# Recognizing L-rhamnose mutarotase with a helical minibinder

An aspartate on a helix, its charge set beside a nonpolar leucine, marked this site on L-rhamnose mutarotase from a Gemmatimonadota bacterium. All structures and effects on binding described here were a model's predictions, not measurements.

Target sequence: MQQFGLTLELKDDPEIIAKYKEFHANPWLEPLQGAKDVGVVDMKIFLLGTRMFMYLTAVDDFVPERDFARYMEQNPKAREWDDLMRTFQQKVPEAKEDEWWATMELVFDMQLHI

Starting binder, 90 residues: NEKKKKKERKEMSKELEEIALEYAKMNPDLDPIAEPLIEIIREKLEEGTISLHSIADAFYEYFKENGLPLSDYIDFMAYIIEEYYKRQEQ

Here is the predicted structure of the unmutated complex.
């Protein structure tokens, strides 16, 4: 099982942040099923201020760039959901030119030492 | 090719302009600024950068810079995206 850390920001406005949280309390279900179909096992998003952290777990043969592209290609509702979510979001300063959610480096894994 | 991409961007602009105008005319807070909002869409077409993302960012900045309620930005973009996808299904 693979693990990934990603980061993104929300636009810095209380109404935007509140609505974003509301959407994630009652999310569209088709994007969730689509993510499972391409090998996502679990996804958790944490928020502090405007900064988000996503912890994503996936099957061993999951390749983020390839399989998120499949997810988007296969699911019109996933594309619509992504477009809607981006209206609340903004890139972190560290994001590469071709990134929306920026990939984070894994710098410590306790399991590798025990 | 480039000819096909230009045609697709023009079609997208036309669709987004119609949707945005439709919503703005129904909303008293947006009706007075309908023309500036439509011009933002046309500017993204002219730049060759038109997309739902570039439009959303431009509208967000416009609402913020002009002291407009960001709840209106949220509702405006939600309507545009839902209508755009509905029309793509037809």
């Amino acid at each position: 099982m693979q693990q990934f850390g990603l980061t993104l920001e929300l636009k810095d406005d209380p109404e935007i942040i509140a609505k974003y949280k509301e959407f994630h309390a009652n999310p569209w279900l088709e994007p969730l099923q689509g993510a499972k179909d391409v090998g996502v096992v679990d996804m958790k998003i944490f928020l502090l201020g405007t900064r988000m952290f996503m912890y994503l777990t996936a099957v061993d043969d999951f390749v983020p760039e390839r399989d998120f592209a499949r997810y988007m290609e296969q699911n019109p509702k996933a594309r619509e959901w992504d477009d809607l979510m981006r209206t609340f979001q903004q890139k972190v300063p560290e994001a590469k030119e071709d990134e929306w959610w920026a990939t984070m480096e894994l710098v410590f894994d306790m399991q590798l030492h025990i | 090719n480039e000819k096909k991409k230009k045609k697709e961007r023009k079609e997208m602009s036309k669709e987004l302009e119609e949707i945005a105008l439709e919503y703005a005319k129904m909303n008293p807070d947006l009706d007075p600024i309908a023309e500036p909002l439509i011009e933002i869409i046309r500017e993204k077409l002219e730049e060759g950068t038109i997309s739902l993302h570039s439009i959303a960012d431009a509208f967000y900045e416009y609402f913020k810079e002009n002291g407009l309620p960001l709840s209106d930005y949220i509702d405006f973009m939600a309507y545009i995206i839902e209508e755009y996808y509905k029309r793509q299904e037809q």

That aspartate, target Asp83, met binder Leu52 and His53 from helix 3 and Ile81 and Tyr85 from helix 4. Each candidate was made from, and compared with, the current lead, initially this starting binder.

## 1. H53Q+Y60Q

In helix 3, binder His53 had hydrogen-bonded to target Asp83 and Arg86, while Tyr60 rested against target Lys11 and Ile16. The variant showed a large predicted loss in affinity. Gln53 touched target Trp100, and Gln60 bonded to Lys11 but left Ile16. Binder Tyr73 also lost its contacts, suggesting that the disturbance spread.

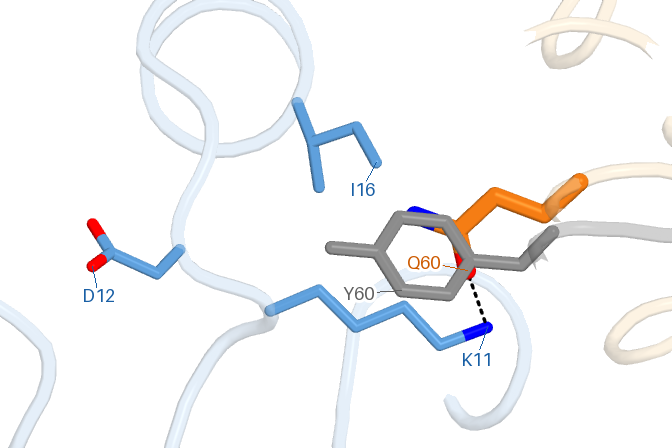
Y60Q near target Lys11 and Ile16, with the old side chain gray, the new orange and target residues blue. These views use one predicted model apiece and draw its polar contacts as dashes; some don't hold up in repeat predictions, and the text doesn't count them.

## 2. L52F+I81V

Binder Leu52 had touched target Asp83, and Ile81 had lain against target Asp83 and Leu84. Predicted binding improved, and this candidate became the current lead. Both replacements kept the same partners, and binder Tyr73 lost its packing against target Thr87, so the contacts did not explain the gain.

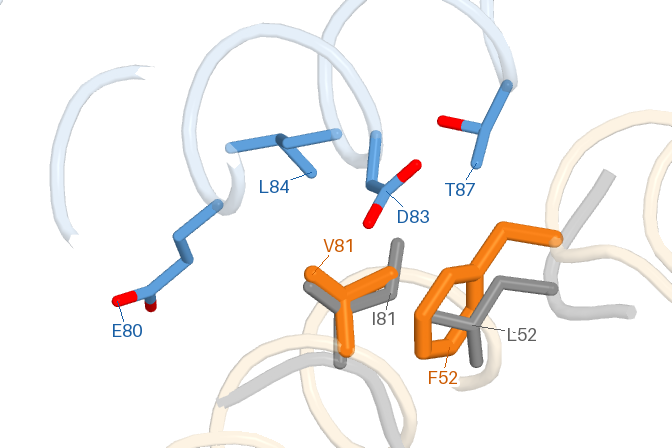
L52F+I81V near target Asp83, Leu84 and Thr87.

## 3. E22K+M26L

Binder Glu22 and Met26, in helix 1, had made no lasting target contact. The variant's affinity was estimated to be close to that of the current lead, which was retained. The new residues also stayed clear of the target, probably too distant for even a charge reversal to matter.

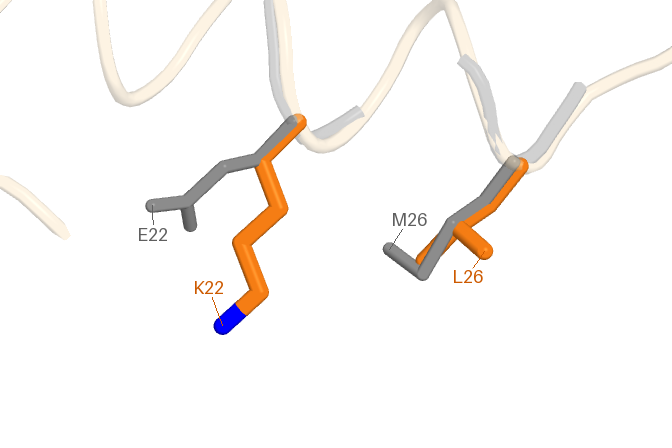
E22K+M26L, with no target residue near enough to draw.

## 4. F52K+Y73Q+V81Y

Binder Phe52 and Val81 had met target Asp83, with Val81 also reaching target Leu84. Tyr73, in helix 4, had touched target Ile16 and hydrogen-bonded to the Thr87 backbone. After these changes, the binder was expected to bind far more loosely. Lys52 gained a salt bridge to Asp83 and Tyr81 reached Thr87, but Gln73 disengaged. The lost ring or crowding at position 81 may have outweighed those additions.

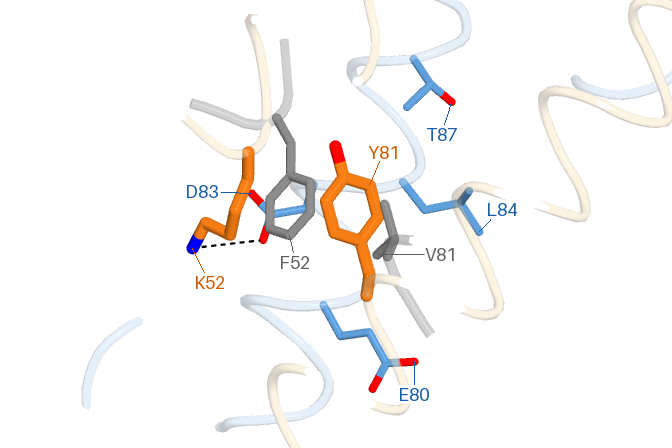
F52K+V81Y near target Asp83, Leu84 and Thr87.

## 5. H53Y+I74F

Binder His53 had leaned on target Arg86 and Trp100, and Ile74 had nestled among target Glu15, Ile16, Lys19 and Phe88. The computed result was a loss in affinity. Those contacts survived and Tyr53 added target Gln90, but binder Asp57 lost its salt bridge to target Lys11. The larger rings may have shifted the fit.

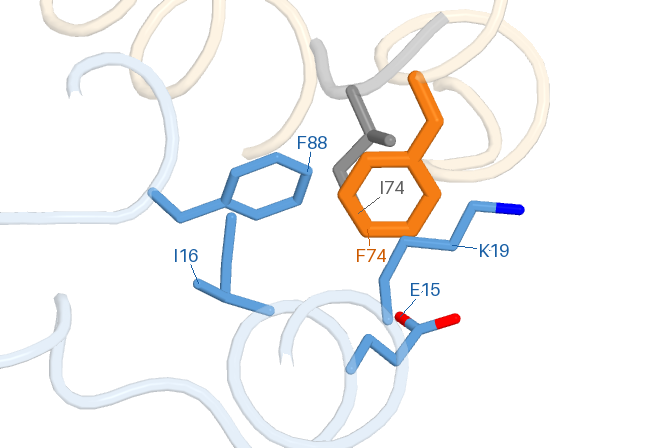
I74F among target Glu15, Ile16, Lys19 and Phe88.

## 6. A56R+Y60L

Binder Ala56 had sat against target Thr87, and Tyr60 against target Lys11 and Ile16. Modelled binding worsened sharply. Arg56 paired with target Asp83 but approached the like charge of target Arg86, while Leu60 lost Ile16. Repulsion and reduced packing plausibly both contributed.

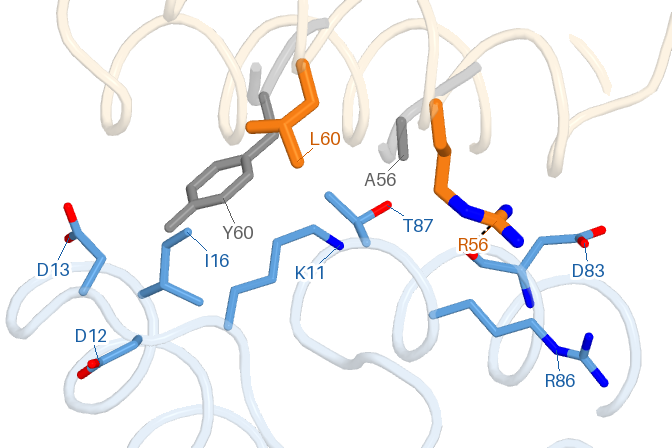
A56R+Y60L near target Lys11, Ile16, Asp83 and Arg86.

## 7. A58G+L70S+A78I

Binder Ala58, in helix 3, had lacked a stable target partner. In helix 4, Leu70 had touched target Asp13, and Ala78 had grazed target Leu84. Affinity was estimated to be higher, and all three changes entered the current lead. Ser70 hydrogen-bonded to Asp13 and made a backbone hydrogen bond with target Glu15, while Ile78 reached target Phe23. Binder Tyr60 also bonded to Asp13, and Gly58 remained uninvolved. Serine probably suited the acidic patch, and isoleucine the aromatic ring.

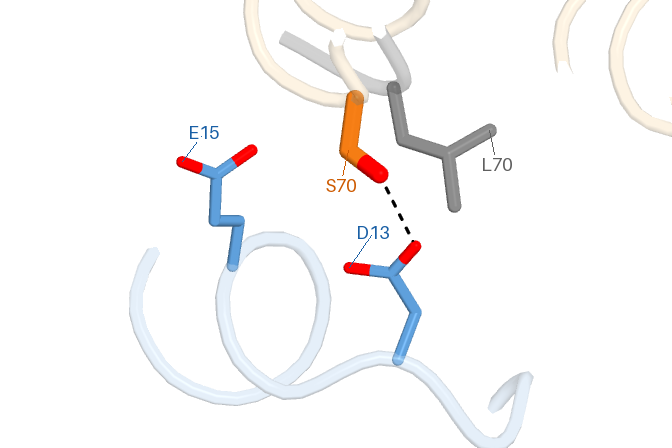
L70S beside target Asp13 and Glu15.

## 8. A56L+Y60E

Binder Ala56 had contacted target Thr87, while Tyr60 spanned target Lys11, Asp13 and Ile16. After these changes, much looser binding was predicted. Leu56 only brushed Thr87. Glu60 formed a salt bridge with Lys11, but binder Asp57 lost its own, so the ring's broad contact was apparently surrendered for little return.

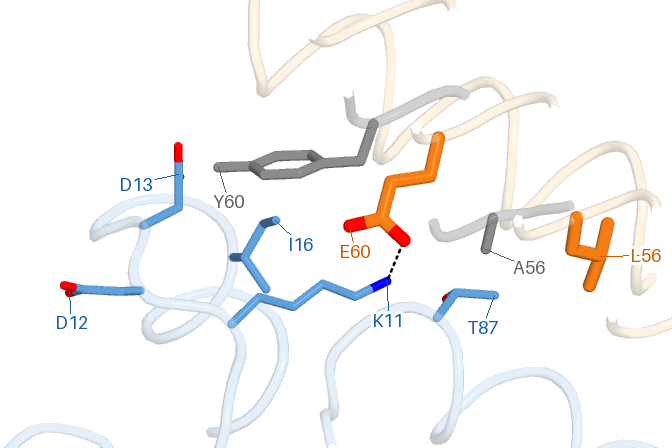
A56L+Y60E near target Lys11, Asp13, Ile16 and Thr87.

## 9. S70E+Y85F

Binder Ser70 had bonded to target Asp13 and Glu15. Tyr85 had lain along target Arg79 and Glu80 and hydrogen-bonded to target Asp83. The variant suffered a large computed loss in affinity. Glu70 put negative charge beside Asp13, and Phe85 lacked the hydroxyl to bond with Asp83. Either could have been costly.

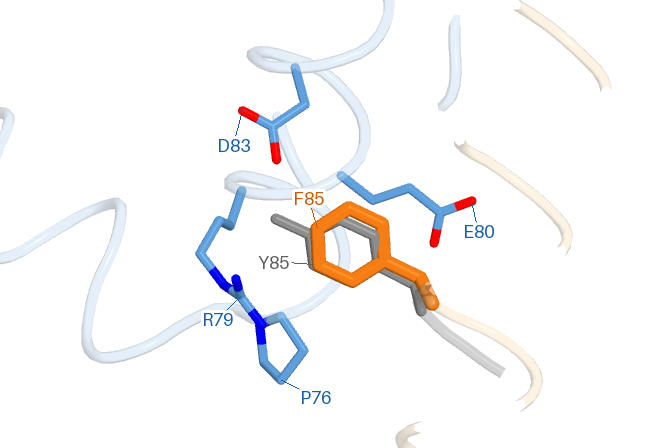
Y85F near target Arg79, Glu80 and Asp83.

## 10. S70R+I78R

Binder Ser70 had engaged target Asp13 and Glu15, and Ile78 had rested on target Phe23. Predicted binding worsened. Arg70 made a salt bridge with Asp13, but the serine's hydrogen bonds disappeared, as did that of binder Tyr60. Arg78 kept Phe23 but neared target Lys19, where repulsion may have added a penalty.

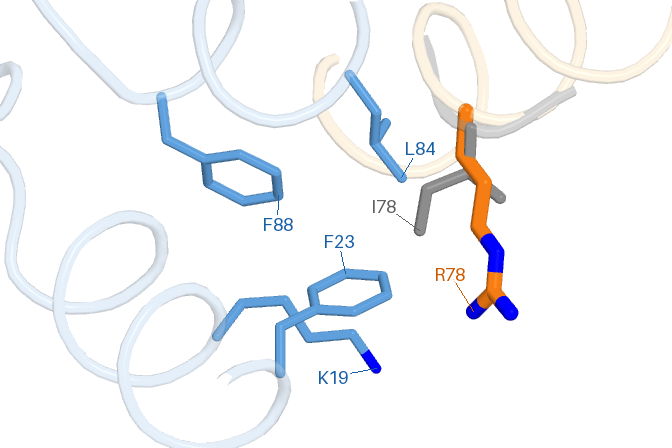
I78R near target Lys19, Phe23 and Leu84.

## 11. S70L+I78A

These reversions removed binder Ser70 from target Asp13 and Glu15, and Ile78 from target Phe23. Affinity was estimated to be lower than the current lead's. Leu70 touched Asp13 without hydrogen bonding, and Ala78 scarcely reached target Leu84. Since binder Gly58 remained, the earlier gain probably depended on Ser70, Ile78 or both.

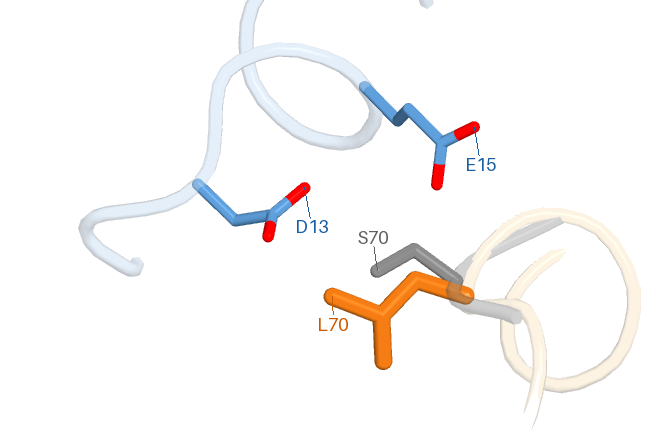
S70L beside target Asp13 and Glu15.

## 12. A56D+Y73H+I74Y

Binder Ala56 and Tyr73 had met target Thr87, Tyr73 had also touched target Ile16, and Ile74 had sat among target Glu15, Ile16, Lys19 and Phe88. Afterward, the binder was expected to bind far more weakly. It could not be placed reliably on the target, so a penalty for added polarity remained conjecture.

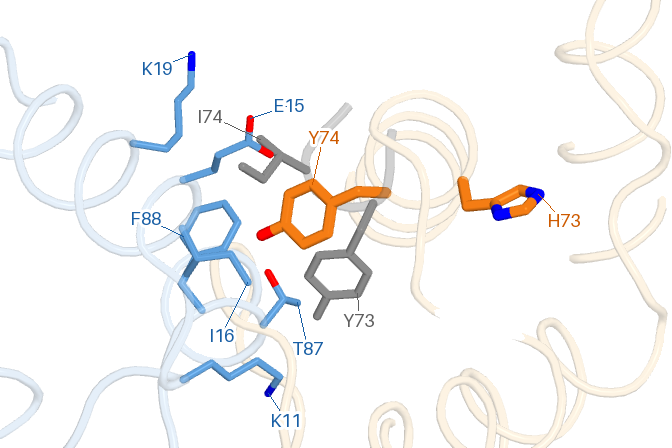
Y73H+I74Y, laid onto the earlier design's pose, near target Ile16, Thr87 and Phe88.

## 13. F52L+A56V+Y85N

Binder Phe52 had touched target Asp83, Ala56 had met target Thr87, and Tyr85 had covered target Arg79, Glu80 and Asp83. The prediction was a loss in affinity. Leu52 and Val56 kept their partners, while Asn85 bonded to Asp83 but left Arg79. Binder Tyr60 also released target Asp13, suggesting that several small losses accumulated.

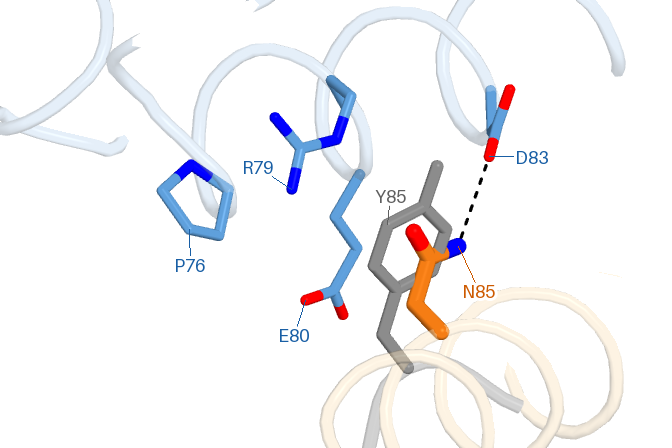
Y85N near target Arg79, Glu80 and Asp83.

## 14. S70P+Y85F

Binder Ser70 had hydrogen-bonded to target Asp13 and Glu15, and Tyr85 to target Asp83. Computed binding worsened greatly. These bonds vanished, along with the backbone bond between binder Ser71 and Glu15. Proline has no amide hydrogen and neither replacement has a hydroxyl, so missing donors were a likely cause.

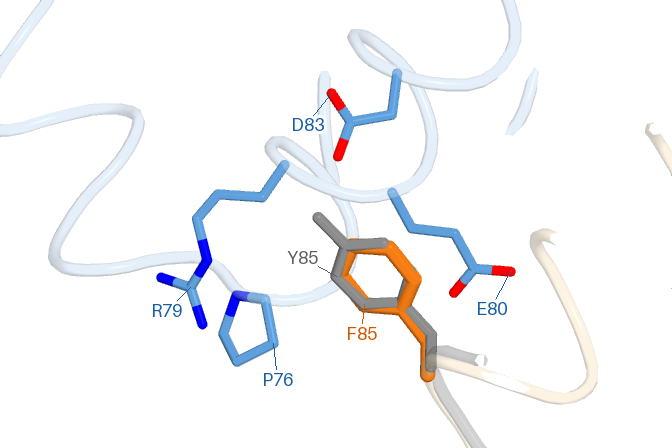
Y85F beside target Arg79, Glu80 and Asp83.

## 15. Y73H+Y85K

Binder Tyr73 had contacted target Ile16 and Thr87, and Tyr85 had lined target Arg79, Glu80 and Asp83. Estimated affinity fell far below the current lead's. No dependable arrangement of the complex emerged, leaving no contacts to interpret, although a positive charge apparently could not make up for removing both tyrosines.

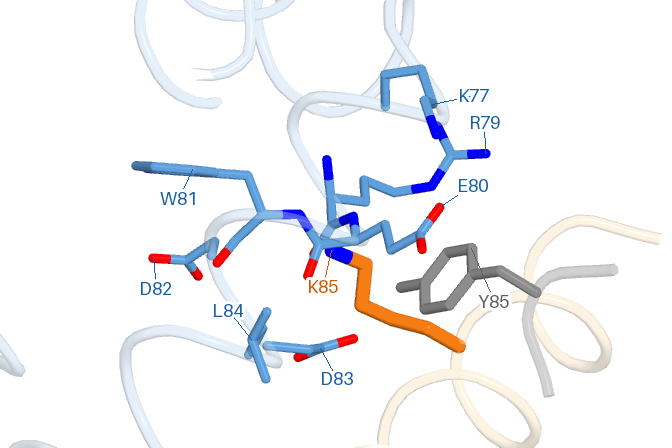
Y85K, laid onto the earlier design's pose, near target Arg79, Glu80 and Asp83.

## 16. Y60F+Y73I

Binder Tyr60 and Tyr73 had shared target Ile16, bonding respectively to target Asp13 and the Thr87 backbone. After these changes, looser binding was predicted. Phe60 retained target Lys11 and Ile16 but lost Asp13, and Ile73 made no persistent contact. The tyrosines' reach and hydroxyl groups probably mattered.

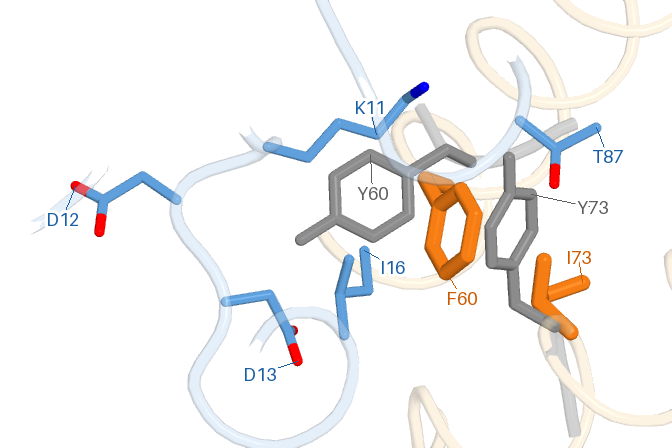
Y60F+Y73I near target Lys11, Asp13, Ile16 and Thr87.

## 17. A56D+V81I+Y85T

Binder Ala56 had met target Thr87, Val81 had touched target Leu84, and Tyr85 had spanned target Arg79, Glu80 and Asp83. The variant showed a modelled loss in affinity. Asp56 took over binder Asp57's salt bridge to target Lys11, and Ile81 added Asp83. Thr85 reached only Glu80, which binder Glu82 now approached. Lost reach and repulsion may both have counted.

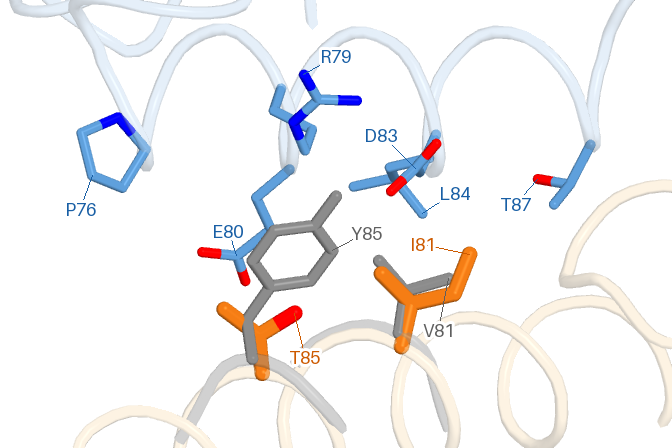
V81I+Y85T near target Glu80, Asp83 and Leu84.

## 18. Y60F+V81L+Y85E

Binder Tyr60 had bonded to target Asp13 and Tyr85 to target Asp83, while Val81 rested on target Leu84. Predicted binding worsened markedly. Phe60 kept its packing without the hydrogen bond, and Leu81 touched Asp83 and Leu84. Glu85 sat near target Glu80 and Asp83, whose negative charges probably repelled it.

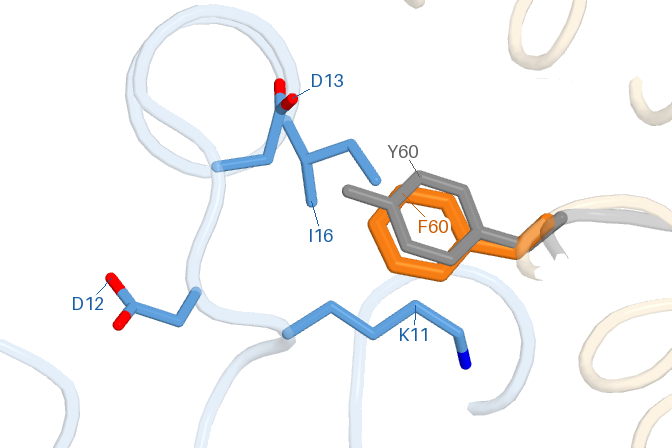
Y60F near target Lys11, Asp13 and Ile16.

## The final design and the site's preferences

Candidate 7 was the best design, carrying L52F+A58G+L70S+A78I+I81V. Its predicted binding was far better than that of the starting binder, and its interface was modelled with confidence.

Final sequence: NEKKKKKERKEMSKELEEIALEYAKMNPDLDPIAEPLIEIIREKLEEGTISFHSIADGFYEYFKENGLPSSDYIDFMIYIVEEYYKRQEQ

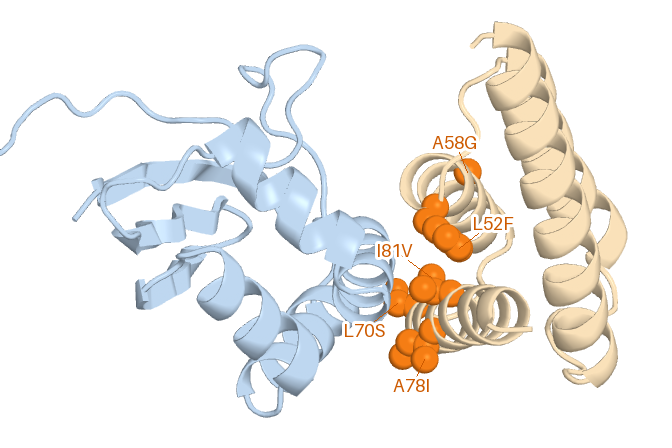
The final complex, with the target pale blue, the binder pale orange and side chains that differ from the start as orange spheres.

The predictions favored a binder face on helices 3 and 4 that combined nonpolar packing with neutral hydrogen-bond donors. Tyr60, Tyr73 and Tyr85 supplied both, bonding respectively to target Asp13, the Thr87 backbone and Asp83. Every candidate that replaced one fared worse, though always alongside other changes.

The preferred binder also had a small polar residue at 70 for target Asp13 and Glu15, and an acid at 57 for target Lys11. Nonpolar side chains at 74, 77, 78 and 81 covered target Ile16, Phe23, Leu84, Thr87 and Phe88. Binder Phe52, His53 and a small Ala56 completed the face.

The predictions disfavored combinations that enlarged binder position 56, put larger rings at 74, or placed like charges together, as with glutamate at 70 or 85 and arginine at 78. No candidate that gained a salt bridge at the expense of existing contacts was predicted to bind better.